Mutational analysis of a nanobody against a Sphingobacteriaceae blue light sensor protein

The starting design was a 118-residue nanobody (VHH) that could not be placed reliably on its target, a blue light sensor protein from Sphingobacteriaceae. All structures and outcomes reported here were predicted by a structural model and, though plausible, were not verified by experiment.

Target sequence: MYNLIYISTATNLFTEYELMDLLDASRANNLKHNVTGMLLYAEGTFIQVLEGDLEQVNKVLAKIANDRRHKNIIELASGPVEKRNFPDWSMGFASVNADILKEFEGYVNPVDKDFIKTNNTNAAVVMLKSFAENNKLN

Starting nanobody: QVQLVESGGGLVQPGGSLRLSCAASGFTFSDYIMTWVRQAPGKGPEWIAVILPNGYIIRTDSTKGRFTISRDNAKNTLYLQMTSLKPEDTALYYCAKLEPGGSPLKYRGPGTQVTVSS

In silico complex, binder last:
């Protein structure tokens, strides 16, 4: 079991429609590869943890790297893990419509203090929580 | 030719504070993600915090909020404000420029020593 965390910059700010489309497409693709994780978006910045088999994580990351909707992809940390920290792949972003969006599979409201439930000793988990805390997601 | 030069380290008593600076040249500082890393004797490097060009911060952290990363893009300078210092914070502290494509710590400075002792 392998995880990694990366950060990137959207080429253009995403609308809420575009974020929901990305959520649906990413869940479908990552399920095919048995890759889990969490993606957060705030004001043109993406940060994501990917978890799974090393080869499948690398295949998903290669698709992500070729996506022209973002650029400047930087891997912050990676390594082996004993278990998945985000077994139901999900996506978080702030929305005035968050109560409605909670009905869609895979959406998490980052203003909820416990939206990341896992133990925070893993570097990727700590970085993801820090992003949410320091960038007005909660 | 990327150049990063750290300063502001030194000997400090437990509970004290230090502000580290990193002067950057040879690249467009305001375009890049910057980071502080520390390395204690006999240990591997430990990431402290990352700051994006727009000021967004990611902490990795064992310092439990005692350290604050910041940047001044007009002065091409990265900062680390350290407070409530403890003996276990003793390390060589260096700044680094992160590159697209995921190669961490490729461009870093020589570091500044922080020693926390009575």

Each chain was numbered sequentially, without an antibody numbering scheme. Every step mutated the baseline, meaning the best nanobody so far, and was judged against it. Mutations were carried forward only where stated.

Step 1. Ile33Leu+Tyr56Ser+Ile58Leu altered one CDR1 and two CDR2 residues, none with assignable contacts. The variant was inferior by the score. Its placement remained uncertain, so no structural reason could be given.

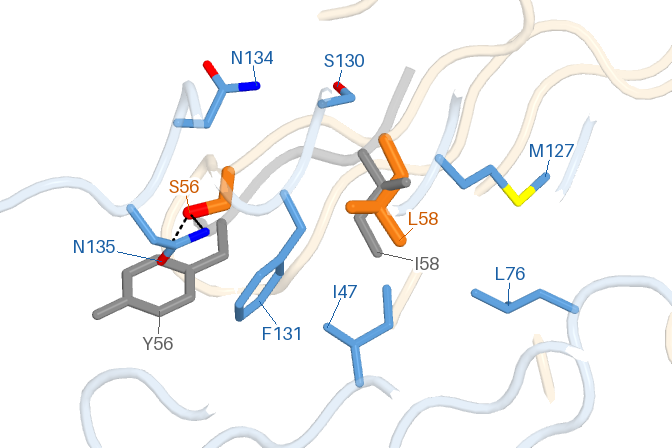
Ile58Leu and Tyr56Ser (old side chains gray, new ones orange) are shown with target residues in blue, including Met127, Phe131 and Asn135. The close-ups each come from a single predicted structure, whose polar contacts are dashed; the text counts only contacts that most of the models share.

Step 2. Tyr56Phe+Ile57Lys+Arg59Phe changed three CDR2 residues, again without defined partners. The set was predicted to be strongly beneficial and became the baseline. Phe56 lay against target Ala42, Glu43, Thr45, Phe131 and Asn135. The backbones of Lys57 and Phe59 hydrogen-bonded to target Asn135 and Ser130, respectively, and Phe59 rested on target Asn134. Nonpolar rings may have helped seat CDR2 along the target helix, although this step did not separate the three contributions.

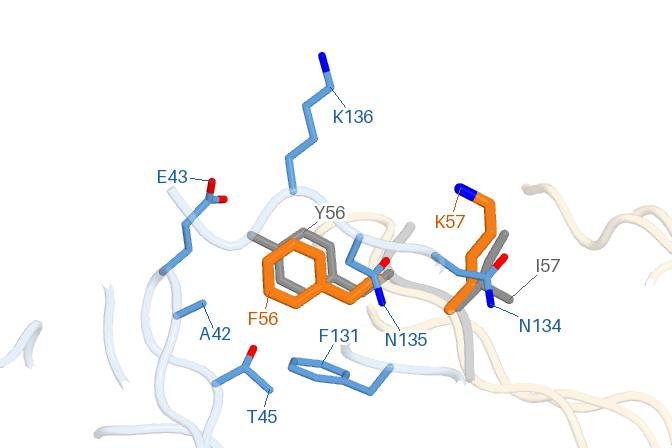
Tyr56Phe and Ile57Lys are shown with target Ala42, Glu43, Thr45, Phe131 and Asn135.

Step 3. Ile58Trp enlarged a CDR2 side chain that touched Met127 and Phe131 of the target helix. It was far inferior by the score. The nanobody lost its defined placement, suggesting that this hydrophobic site had no room for an indole.

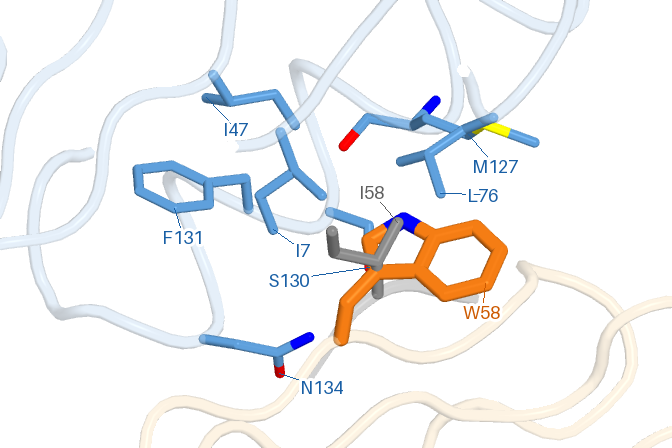
Ile58Trp is shown among target Ile7, Ile47, Leu76, Met127 and Phe131.

Step 4. Lys57Arg+Phe59Arg replaced the CDR2 residues whose backbones bonded to target Asn135 and Ser130. The prediction was strongly deleterious. Arg57 only grazed the target, Arg59 kept its backbone bond but no longer rested on target Asn134, and binder Asn54 lost a hydrogen bond to target Thr45. The two long, charged side chains probably unsettled the loop.

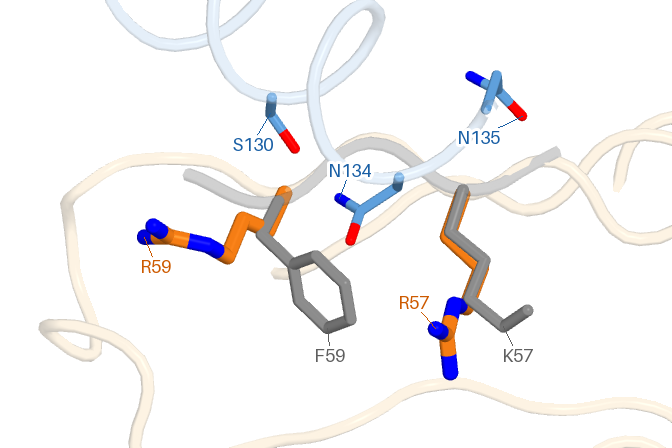
Lys57Arg and Phe59Arg appear beside target Ser130, Asn134 and Asn135.

Step 5. Leu52Phe+Phe59Leu altered CDR2 residues lying against target Ile7 and Thr45 (Leu52) and Asn134 (Phe59). By the score, the pair was markedly inferior. Phe52 kept both partners and added target Phe131, while Leu59 retained the contacts of Phe59, so the contacts did not explain the result.

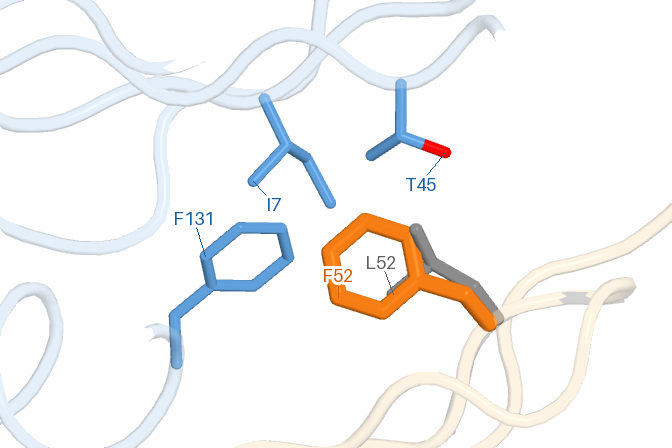
Leu52Phe is shown with target Ile7, Thr45 and Phe131.

Step 6. Val50Trp+Leu52Ser+Lys57His was made in CDR2, where Val50 had no stable partner, Leu52 touched target Ile7 and Thr45, and Lys57 bonded to target Asn135. It was predicted to be highly deleterious. Trp50 reached target Leu76 and Met127, His57 kept the backbone bond and met target Asn134, and binder Asp31 and Ile58 gained contacts. However, Ser52 scarcely reached its partners, and binder Trp47 and Phe59 lost their packing against target Met127 and Asn134, respectively. The new contacts may have displaced more valuable ones.

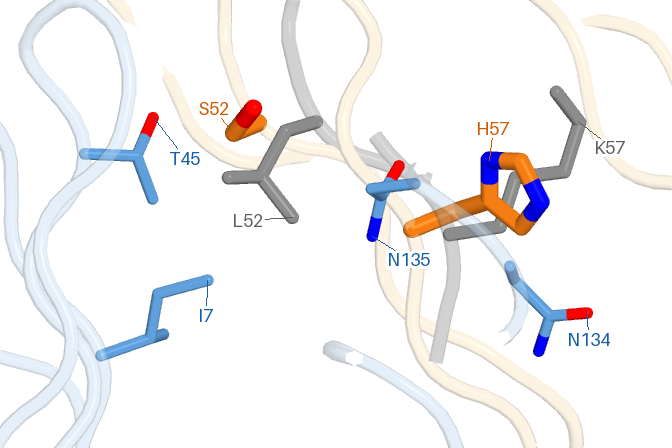
Leu52Ser and Lys57His appear with target Ile7, Thr45, Asn134 and Asn135.

Step 7. Ile33Tyr+Pro104Gly changed a CDR1 residue resting on target Ile7 and Ile74 and a CDR3 residue without lasting contact. The variant was superior by the score, and both mutations were kept. Tyr33 retained those partners, packed against target Asn72, and hydrogen-bonded to target Thr9 and the backbones of Thr9 and Asn72. Binder Ile58 also reached target Ile7 and Ile47, while Gly104 remained unengaged. A ring tipped with a hydroxyl plausibly suited this partly polar patch, though a contribution from Gly104 was not excluded.

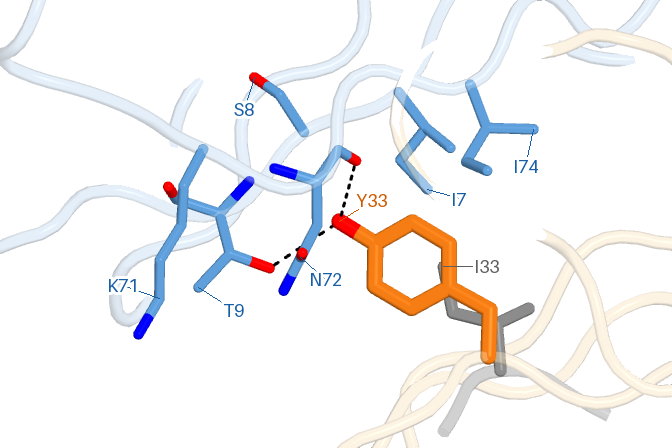
Ile33Tyr is shown with target Ile7, Thr9, Asn72 and Ile74.

Step 8. Asn54Thr+Leu98Ile replaced the CDR2 hydrogen-bond partner of target Thr45 and a CDR3 residue touching target Ile74. A large deleterious effect was predicted. No reliable placement remained; either β-branched side chain might have distorted its loop.

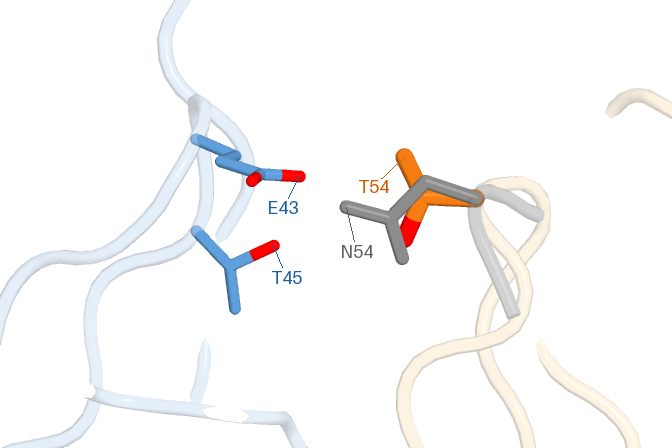
Asn54Thr appears beside target Glu43 and Thr45.

Step 9. Phe59Arg alone restored the starting residue where the CDR2 ring lay on target Asn134. The reversion was far inferior by the score. Arg59 kept the backbone bond to target Ser130 and hydrogen-bonded to Asn134 instead of packing against it. Aromatic packing apparently served better here than a polar bond from a flexible, charged chain.

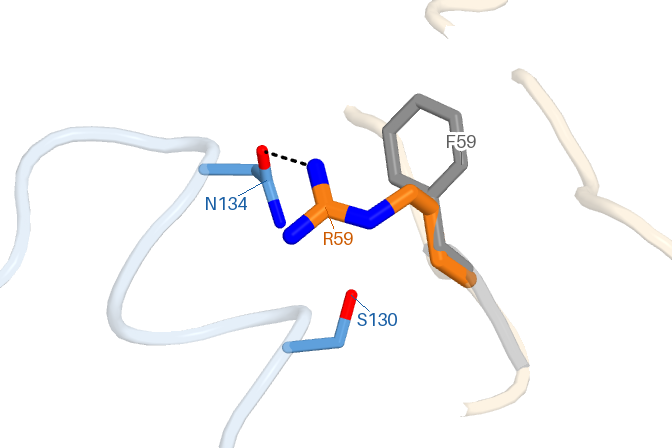
Phe59Arg is shown with target Ser130 and Asn134.

Step 10. Tyr33Ile+Lys57Ile+Phe59Arg reverted residues bonded to target Thr9 and Asn72 (Tyr33), Asn135 (Lys57) and Ser130 (Phe59). Together they were predicted to be severely deleterious. Ile33 kept only target Ile7 and Ile74, Ile57 made glancing contact, and Arg59 held only its backbone bond. Losses in both CDR1 and CDR2 probably contributed.

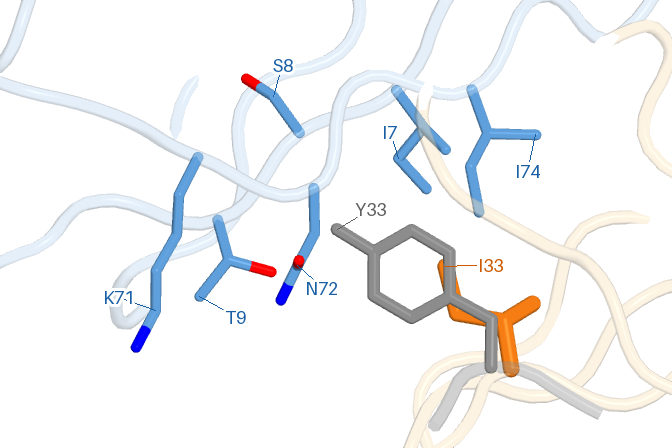
Tyr33Ile appears with target Ile7, Thr9, Asn72 and Ile74.

Step 11. Leu98Trp enlarged the CDR3 residue resting on target Ile74. It was predicted to be beneficial and entered the baseline. Trp98 spanned target Ile74 and Leu76, and binder framework residue Trp47 also met Leu76. The broad indole likely covered this hydrophobic strand surface more fully.

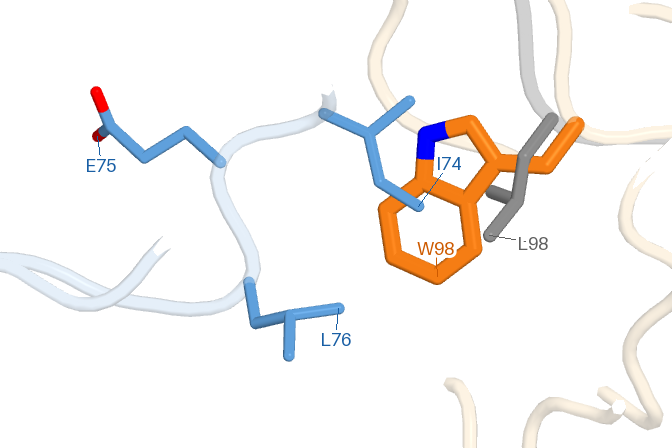
Leu98Trp is shown with target Ile74, Glu75 and Leu76.

Step 12. Leu52His+Gly55His+Ile58Trp altered CDR2, where Leu52 touched target Ile7 and Thr45, Gly55 brushed target Asn135, and Ile58 met target Ile7, Met127 and Phe131. The result was greatly inferior by the score. Placement became uncertain, as with Ile58Trp alone, so crowding at position 58 may have sufficed regardless of the histidines.

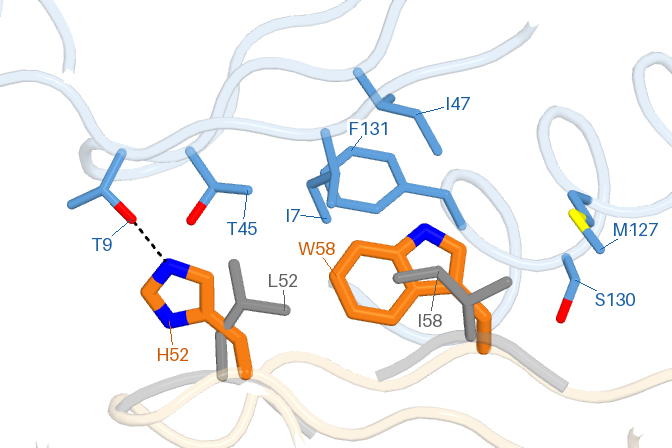
Leu52His and Ile58Trp appear among target Ile7, Thr45, Met127 and Phe131.

Step 13. Tyr33His put a smaller ring in place of the CDR1 partner of target Ile7, Thr9, Asn72 and Ile74. The change was predicted to be deleterious. His33 kept only the two isoleucine contacts, although binder Ile58 gained target Leu76. Histidine was probably too short to reproduce the hydrogen bonds of tyrosine.

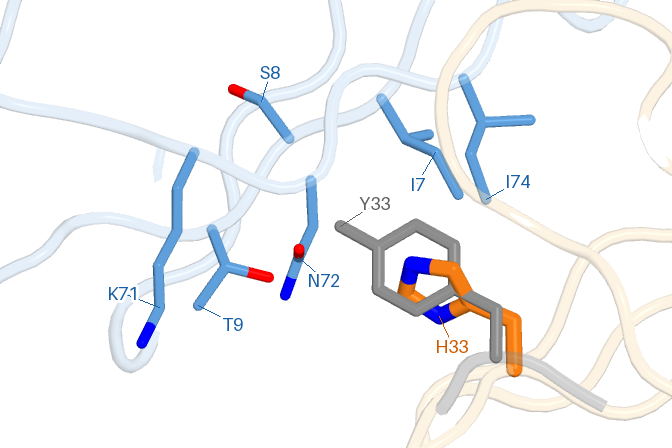
Tyr33His is shown with target Ile7, Thr9, Asn72 and Ile74.

Step 14. Trp98Ala truncated the CDR3 side chain covering target Ile74 and Leu76. By the score it was far inferior. Ala98 merely grazed Ile74, consistent with a need for hydrophobic area: tryptophan was favored over both leucine and alanine.

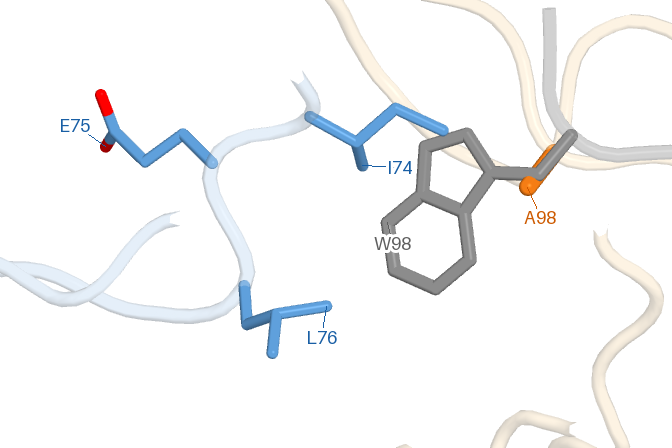
Trp98Ala appears beside target Ile74, Glu75 and Leu76.

Step 15. Tyr33Ile+Phe59Arg+Trp98Leu reverted an aromatic residue in each CDR, whose target partners included Asn72, Asn134 and Leu76, respectively. The combination was predicted to be strongly deleterious. Ile33 lacked the hydrogen bonds, Arg59 traded packing for a hydrogen bond, and Leu98 made no persistent contact. Binder Trp47 and Ile58 also lost target Leu76 and Ile7, respectively, suggesting that the rings had helped seat their neighbors.

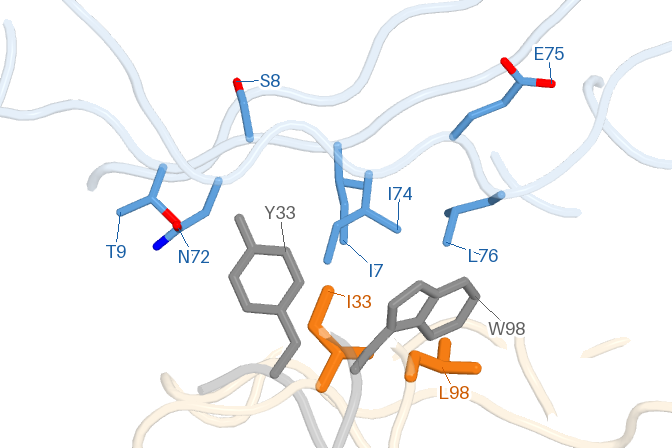
Tyr33Ile and Trp98Leu are shown with target Ile7, Thr9, Asn72, Ile74 and Leu76.

Step 16. Phe56Arg introduced a charge at the CDR2 position surrounded by target Ala42, Glu43, Thr45, Phe131 and Asn135. This variant was markedly inferior by the score. It could not be placed reliably, implying that the site preferred a nonpolar ring despite the nearby acidic Glu43.

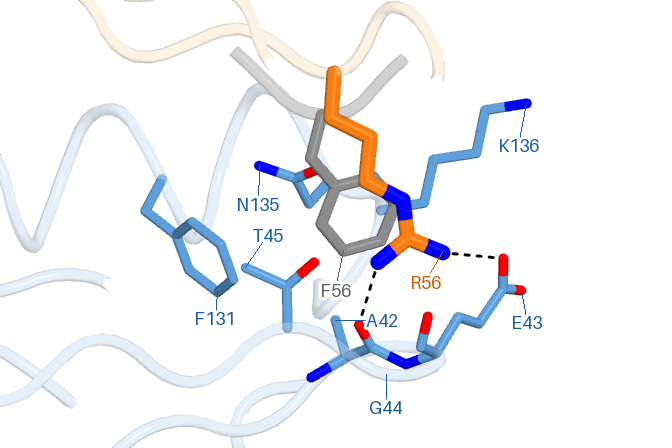
Phe56Arg appears among target Ala42, Glu43, Thr45, Phe131 and Asn135.

Step 17. Tyr33Val+Pro100Ser changed CDR1 and CDR3 residues that both lay against target Asn72. The predicted effect was highly deleterious. Val33 touched only target Ile74, and binder Ile58 lost target Ile7. Ser100 hydrogen-bonded to the backbone of target Ile73, which apparently did not offset the lost packing and tyrosine bonds.

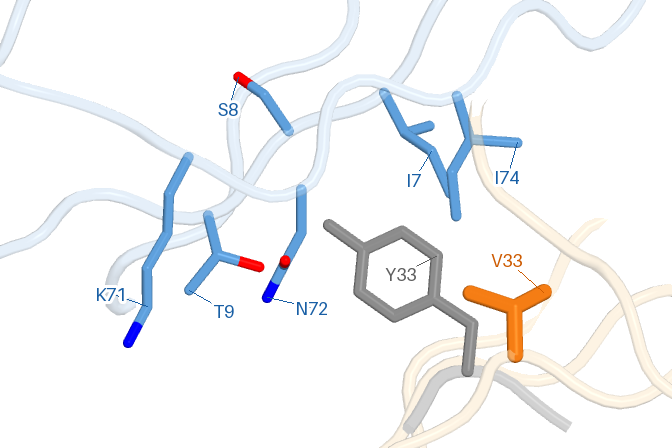
Tyr33Val is shown with target Ile7, Thr9, Asn72 and Ile74.

The best design was the baseline from step 11, carrying Ile33Tyr+Tyr56Phe+Ile57Lys+Arg59Phe+Leu98Trp+Pro104Gly. It was far superior to the start by the score, and its interface was predicted with confidence.

Final nanobody: QVQLVESGGGLVQPGGSLRLSCAASGFTFSDYYMTWVRQAPGKGPEWIAVILPNGFKIFTDSTKGRFTISRDNAKNTLYLQMTSLKPEDTALYYCAKWEPGGSGLKYRGPGTQVTVSS

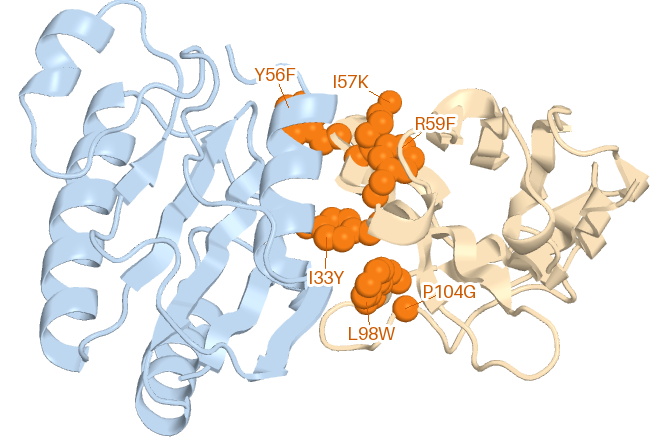
The final complex is shown with the target pale blue, the binder pale orange and side chains differing from the start as orange spheres.

Overall, the predictions favored a binder that covered the target's strands and helix with aromatic and aliphatic side chains. On the strands, they favored Tyr33, which combined packing with hydrogen bonds to target Thr9 and Asn72, and the broad Trp98 over target Ile74 and Leu76. Toward the helix, they favored nonpolar rings at binder positions 56 and 59, with the compact Ile58 against target Met127 and Phe131. Binder Leu52, Asn54, Lys57 and Pro100 added packing or hydrogen bonds but were changed only in combination, leaving their individual requirements uncertain. Binder Trp47, Asp61 and Gly101 also made contact and were never varied. The predictions disfavored arginine at 56 or 59, tryptophan at 58, and smaller side chains at 33 or 98.